Recognition of a Rho-binding antiterminator by a helical minibinder

A site made largely of loops poses a double problem: a partner must cover its greasy side chains while accommodating the charges and exposed backbone between them. The Rho-binding antiterminator from Cytophagales presented such a surface, with an aromatic-rich loop beside a short stretch of strand.

Target sequence: MSTDYTPIDCHFYDLLEAAATLRRRVDLQYFNDLRQLCLASGVIDTLLVRDKVEYMRLKSGEEIRLDHIIRLDDTPAPAYADFPDFSLGC

Starting minibinder, 63 residues: PLLNLSPKKQEEIFQQLIRWFERQVKQGLPEDAFEIIKNTLKQQGFSEEFYERVVSQLERILQ

Modelled complex:
């Protein structure tokens, strides 16, 4: 049984799409399928949908569920607005 | 602890985690949020004392 996907805020989606279109390098903070915090930096290759779940694919080949994204650069996903920014260090 | 943060920064993180957790509870997602916080604290190398302080407060919120 797959984990339920919750569509993300449309304005946050637009930010991801804009970054992908501009091919600019982004810093991402997200949780993987094991609920572990991950940090990645790279260029977004594309946004795609598989089985009603939205994903981001990085140029590295890594695929990230959009509803697991905590932060794009300095902008938190609305669902994670209060979550601490561990990407900016100690 | 592996993470070298000032006490002031640690307190800010504590309050942020509590606020975020409370929102997740209101949205019906307490189990996922609890696991995320525990995993993150372990990954970031917070002291056992800080970890237990956070977990204790989360458990109180769930009562």
């Amino acid at each position: 049984m797959s984990t339920d996907y919750t569509p993300i805020d449309c304005h946050f989606y637009d930010l991801l799409e804009a970054a992908a279109t501009l091919r600019r390098r982004v810093d991402l903070q997200y949780f993987n399928d094991l609920r572990q915090l991950c940090l990645a930096s790279g260029v977004i290759d594309t946004l795609l949908v598989r089985d009603k779940v939205e994903y981001m694919r990085l140029k590295s080949g890594e695929e990230i569920r959009l509803d697991h994204i905590i932060r794009l650069d300095d902008t938190p996903a609305p669902a994670y607005a209060d979550f601490p920014d561990f990407s900016l260090g100690c | 602890p592996l993470l070298n943060l000032s006490p002031k920064k640690q307190e800010e993180i504590f309050q942020q985690l509590i606020r975020w957790f409370e929102r997740q509870v209101k949205q019906g997602l307490p189990e996922d949020a609890f696991e995320i916080i525990k995993n993150t604290l372990k990954q970031q190398g917070f002291s056992e004392e800080f970890y237990e302080r956070v977990v204790s407060q989360l458990e109180r919120i769930l009562q």

The binder's first helix lay along the target loop from Pro78 to Phe86, and its second helix reached both that loop and the strand around target Arg35. All structures and binding outcomes here were computed predictions, not measurements. Each candidate was made from, and compared with, the baseline, meaning the best design up to that point.

1. The I36G/F46H candidate was predicted to bind far less strongly than the baseline. In the second helix, Ile36 had rested against target Phe31, Arg35 and Phe83, whereas glycine only grazed the first two. His46 did not keep the loop contact that Phe46 had made with target Phe86, and the binder shifted. Both substitutions removed nonpolar contact, so either could have been responsible.

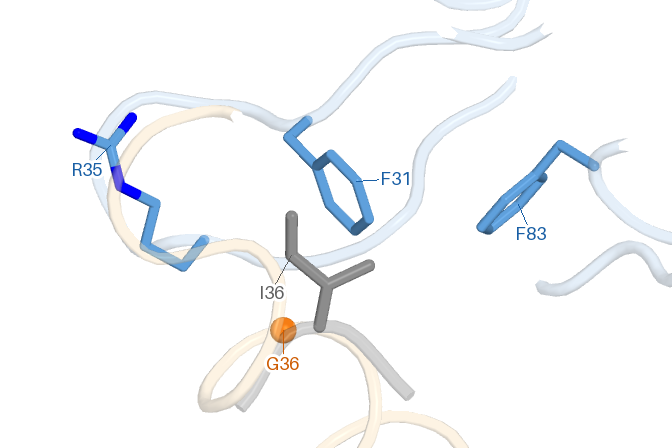
The I36G substitution, with the old side chain in gray, the new residue in orange, and target Phe31, Arg35 and Phe83 in blue. Each close-up shows one of several predicted models, with close polar atoms joined by dashes; the text counts only contacts that most of the models share.

2. R19H/Q43L led to a large loss of predicted affinity. Arg19, in the first helix, had lain against target Asp82, which histidine scarcely reached. Gln43, in the second, had touched target Gln36 and Leu37 and hydrogen-bonded to the Leu37 backbone. Leucine, with no polar group in its side chain, kept only a glancing contact with Leu37.

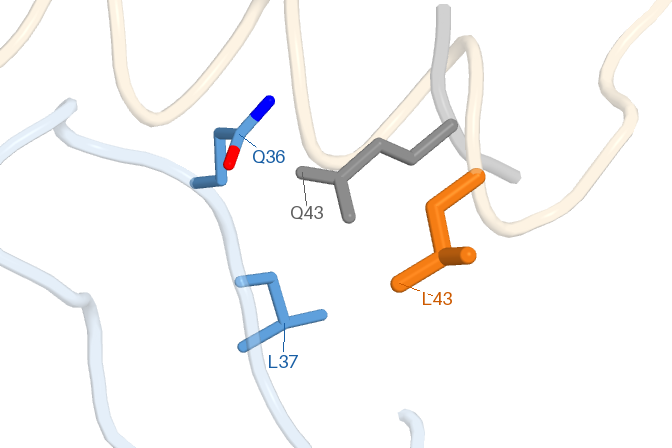
Q43L beside target Gln36 and Leu37.

3. For L17Q/Q43N, the modelled interface bound far worse. Leu17, in the first helix, had nestled against target Phe83 and Pro84, nonpolar surroundings that would poorly repay an amide for shedding water. Asparagine shortened the reach of position 43 by one carbon. No reliable bound arrangement emerged, so these explanations rested on the old contacts alone.

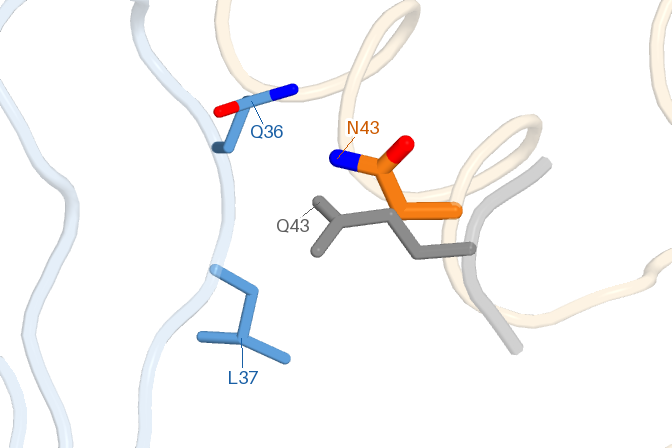
Q43N with target Gln36 and Leu37.

4. When L3Y/D32S was assessed, its computed binding was on par with the baseline, which was retained. Loop position 3 had no lasting contact before or after. Serine gave up the salt bridge from binder Asp32 to target Arg35, while binder Gln44 gained contact with target Leu88 and a hydrogen bond to its backbone. The bridge was perhaps worth little, or its loss was offset.

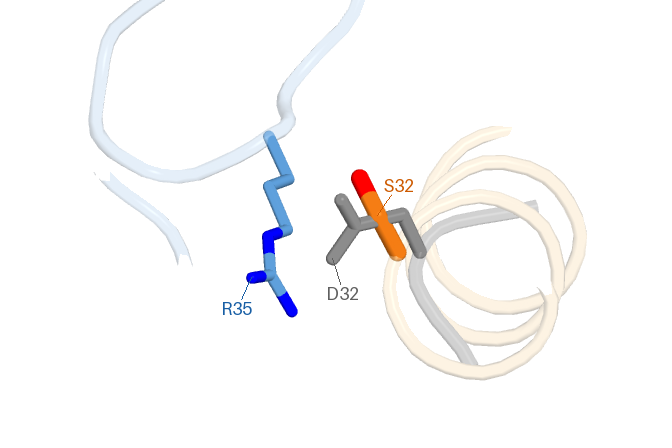
D32S near target Arg35.

5. R19Q/Q43V was, by prediction, a severe setback. Glutamine removed the binder's positive charge at position 19, next to target Asp82. Valine, short and branched, lacked the amide with which Gln43 had probably held the backbone of target Leu37. The binder could not be placed with confidence, leaving its new contacts unknown.

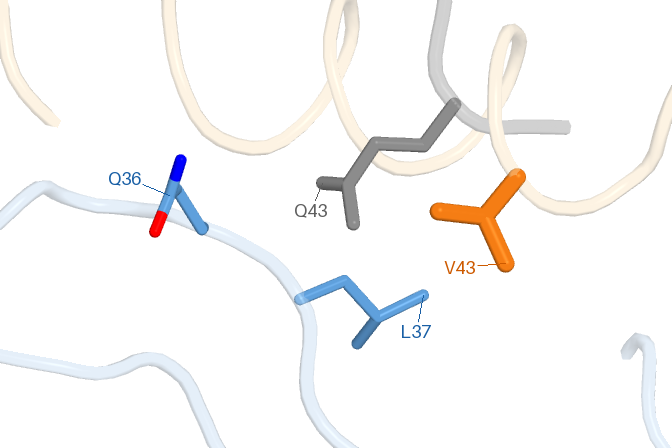
Q43V alongside target Gln36 and Leu37.

6. Set against the baseline, Q16K was expected to bind about the same, and it was not kept. Lysine leaned on target Pro84 from the first helix just as glutamine had, suggesting that a flexible carbon chain served with either tip. Binder Gln44 again picked up its contacts with target Leu88, without evident benefit.

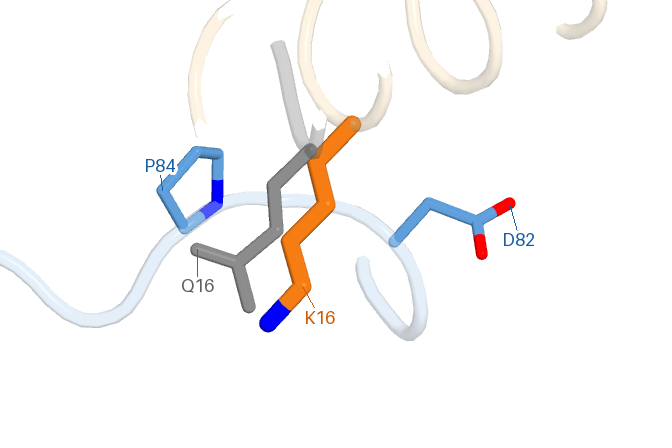
Q16K with target Asp82 and Pro84.

7. In the calculation, L17P/Q43I appeared to bind far less strongly than the baseline. No dependable docking geometry was found. Proline replaced the leucine that had covered target Phe83 and Pro84 and, lacking a backbone NH, may also have disturbed the first helix. Isoleucine offered no side-chain hydrogen bond to target Leu37.

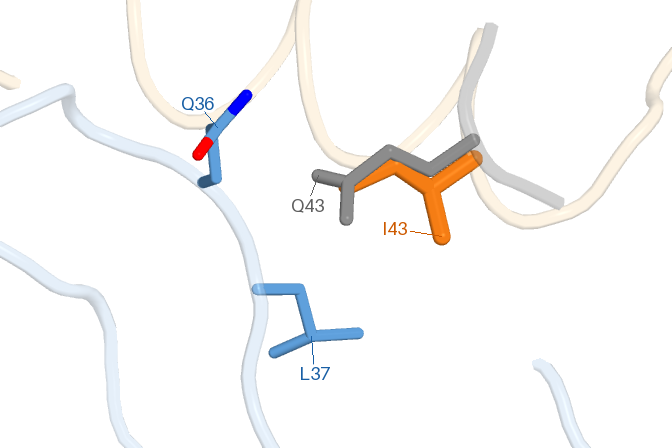
Q43I next to target Gln36 and Leu37.

8. N4H gave parity in predicted affinity, and the baseline stood. Neither asparagine nor histidine engaged the target steadily from this loop near the binder's amino terminus, which plausibly explained the indifference.

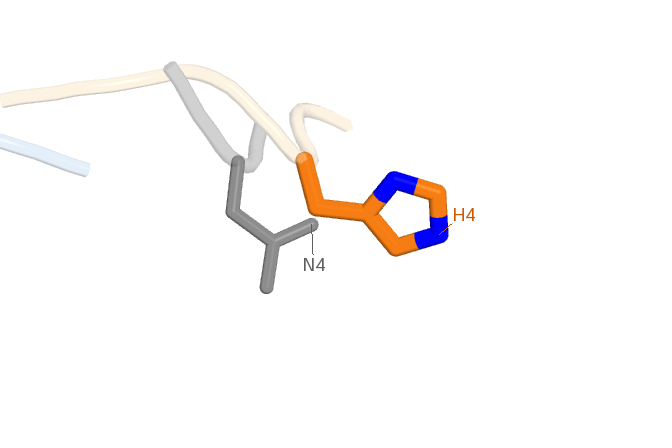
N4H, with no target residue close enough to be drawn.

9. With L5F/R23L, the modelled interface bound no differently, and neither substitution was adopted. Leucine forfeited the salt bridge from first-helix Arg23 to target Asp82 and the hydrogen bond to the backbone of target Pro78. Binder Arg19 also left Asp82, while the new Phe5, at a previously idle loop position, brushed target Phe86. Water competes well for charged groups, which may be why these losses appeared affordable.

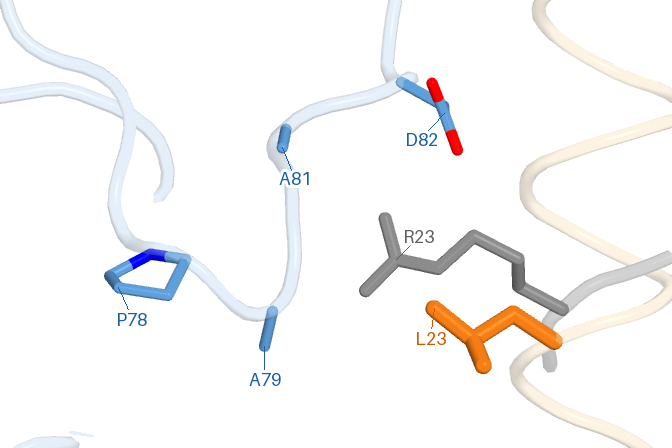
R23L with target Pro78, Ala79, Ala81 and Asp82.

10. The computed binding of N4M/Q16W was far weaker than that of the baseline. Position 4 had been clear of the target and had tolerated histidine, so suspicion fell on the bulky indole at position 16, where glutamine had met target Pro84. Crowding remained a conjecture, because the substitutions came together and yielded no trustworthy complex.

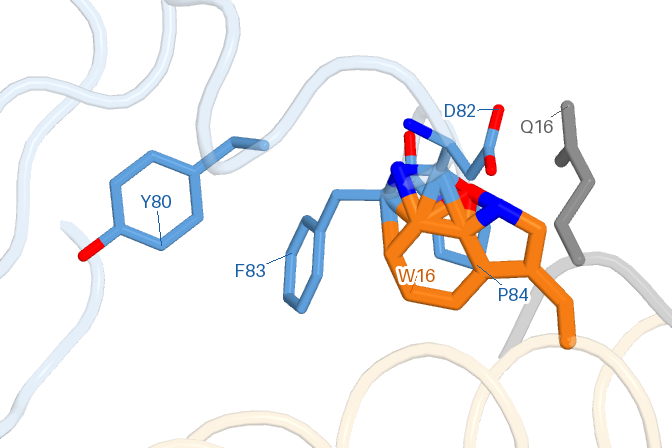
Q16W with target Tyr80, Asp82, Phe83 and Pro84.

11. N4L/Q43I was a predicted setback, though a less drastic one. Leu4 made a faint new contact with target Cys90. Ile43 still touched target Gln36 but lost Leu37 and its backbone hydrogen bond, the likelier source of harm. The heavier loss in candidate 7, which shared Q43I, suggested that Pro17 had done additional damage there.

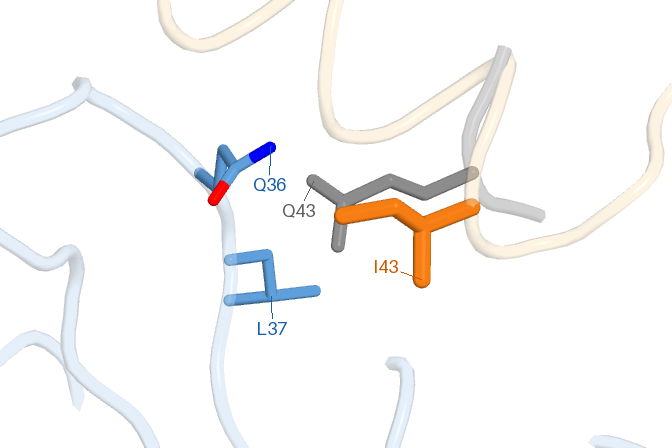
Q43I shown with target Gln36 and Leu37.

12. Compared with the baseline, L2Y/I36M was predicted to bind more tightly, and both substitutions were carried forward. Tyr2 reached target Phe86 from a loop position where leucine had made no steady contact. Met36 kept target Phe31 and Arg35 but gave up Phe83, which binder Thr40 now met. Binder Gln44 gained packing and a backbone hydrogen bond with target Leu88, while binder Ile13 lost target Pro84 and binder Arg23 its bond to target Pro78. Added aromatic cover, the flexibility of methionine, or both may have helped; the Gln44 contacts had appeared before without a gain.

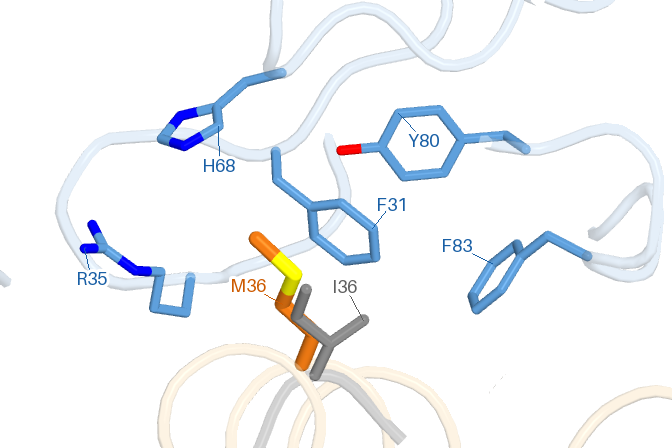
I36M amid target Phe31, Arg35, His68, Tyr80 and Phe83.

13. P1S seemed, in the prediction, to bind more strongly than the new baseline, and it became the baseline in turn. In candidate 12, the binder's terminal proline had rested on target Leu88, whereas serine made no persistent contact. The contacts did not explain this gain.

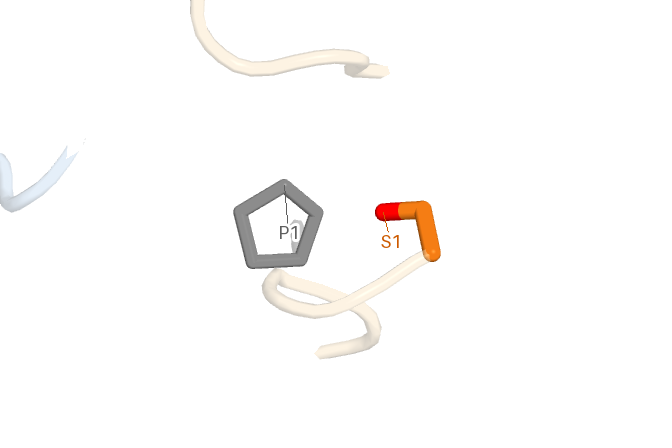
P1S, with the old binder laid onto the new pose and no target residue close enough to be drawn.

14. E35H/M36W brought a large drop in predicted affinity. His35 lay against target Arg35 as glutamate had, but without the complementary charge. Trp36 kept target Phe31 and Arg35 and added Tyr80, and binder Tyr2 and Gln24 gained hydrogen bonds to the backbone of target Ser87 and Ala79, respectively. However, binder Leu17 lost target Phe83, and binder Asn39 lost its bond to target Leu34 and its packing against Arg35. The large ring may have won contacts by displacing better ones.

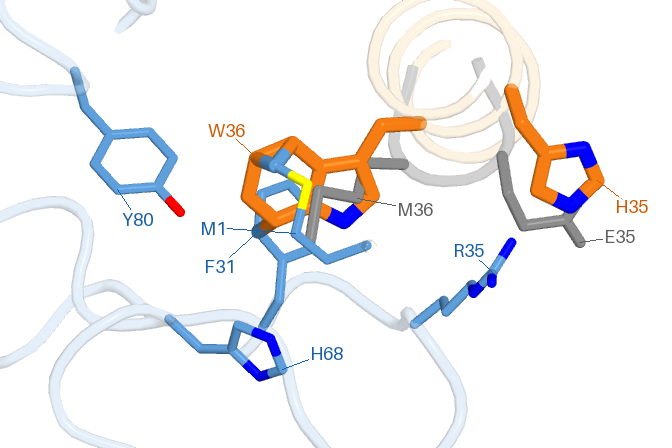
M36W and E35H with target Met1, Phe31, Arg35, His68 and Tyr80.

15. For L17G, the computed interface bound far worse. Leucine had covered target Phe83 and Pro84, and glycine merely skimmed Pro84. Binder Arg19 and Gln44 lost target Asp82 and Leu88, respectively, and new contacts from binder Asn39 to target Gln36 and binder Leu41 to target Phe86 did not compensate. This lone substitution isolated the value of Leu17, probably as both a hydrophobic filler and a good helix former.

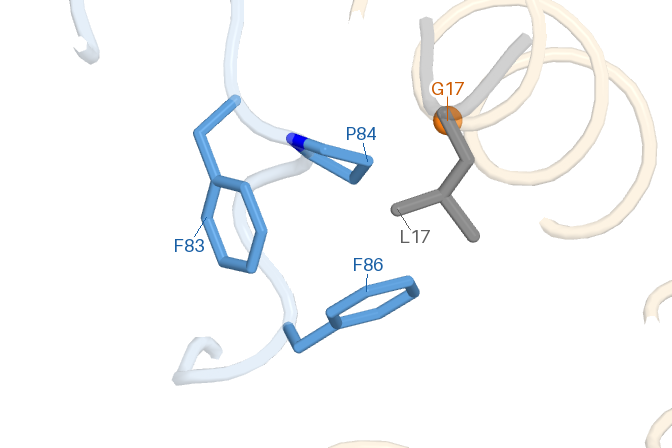
L17G facing target Phe83, Pro84 and Phe86.

16. On assessment, Q16Y/Q44W had far weaker predicted binding than the baseline. Second-helix Gln44 had fitted against target Phe86 and Leu88 and bonded to the Leu88 backbone, a role that a rigid indole might not fill. Tyrosine again put a ring at position 16, near target Pro84. With the bound structure uncertain and two positions changed, neither could be singled out.

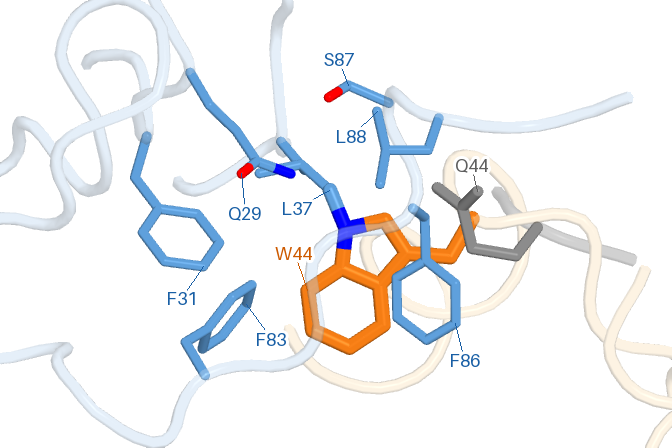
Q44W with target Gln29, Phe31, Leu37, Phe83, Phe86, Ser87 and Leu88.

17. W20I/E35Y was expected to be a major setback for binding. First-helix Trp20 had spanned target Tyr80, Asp82 and Phe83 and hydrogen-bonded to the Ala79 backbone; isoleucine kept only the two aromatic contacts. Binder Leu17 lost target Phe83, and binder Arg19 and Arg23 lost target Asp82, although Arg23 found the backbone of target Ala81. Tyr35 stayed against target Arg35. Loss of the indole was the more visible cause, but removal of the Glu35 charge could have contributed.

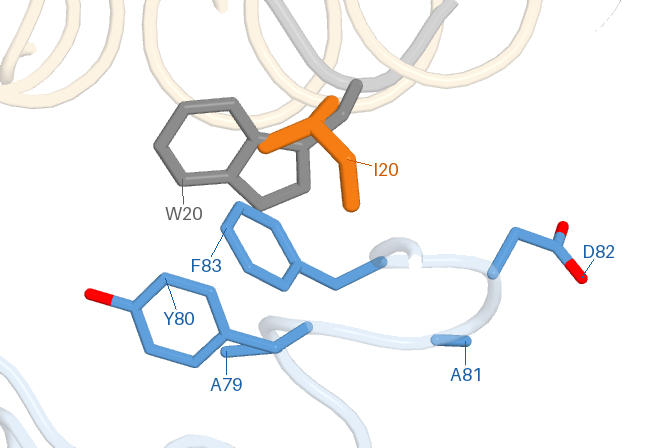
W20I with target Ala79, Tyr80, Ala81, Asp82 and Phe83.

The best design was candidate 13, which carried P1S/L2Y/I36M. It was predicted to bind far better than the starting design, through a confidently modelled interface.

Final sequence: SYLNLSPKKQEEIFQQLIRWFERQVKQGLPEDAFEMIKNTLKQQGFSEEFYERVVSQLERILQ

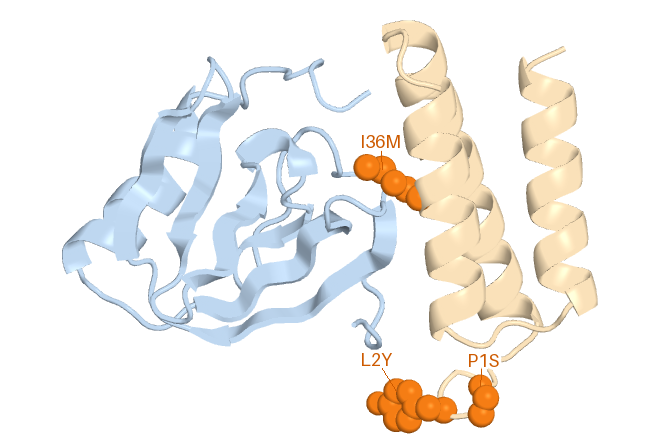
The whole final complex, with the target pale blue, the binder pale orange, and the side chains changed by P1S/L2Y/I36M as orange spheres.

The predictions favored a binder that covered target Phe83, Pro84 and Phe86 with well-fitted, largely nonpolar side chains. Binder Leu17 had the clearest support, accompanied by the hydrogen-bonding indole of Trp20 and by Ile13, Thr40 and Phe46. A medium-sized hydrophobic residue suited position 36, against target Phe31 and Arg35. Methionine there did best in company with Tyr2, and serine was preferred to proline at position 1.

Around that core, the predictions favored amides able to reach the target's backbone: binder Asn39 at target Leu34 and Arg35, Gln43 at target Leu37, and Gln44 at target Leu88. Every candidate lacking Gln43 fared worse, though each carried a second substitution. The salt bridges from binder Arg23 and Asp32 appeared more expendable. The changes to avoid, inferred mostly from paired substitutions, were glycine, proline or a polar residue at 17, glycine or tryptophan at 36, large rings at 16 or 44, and the loss of Trp20 or Gln43.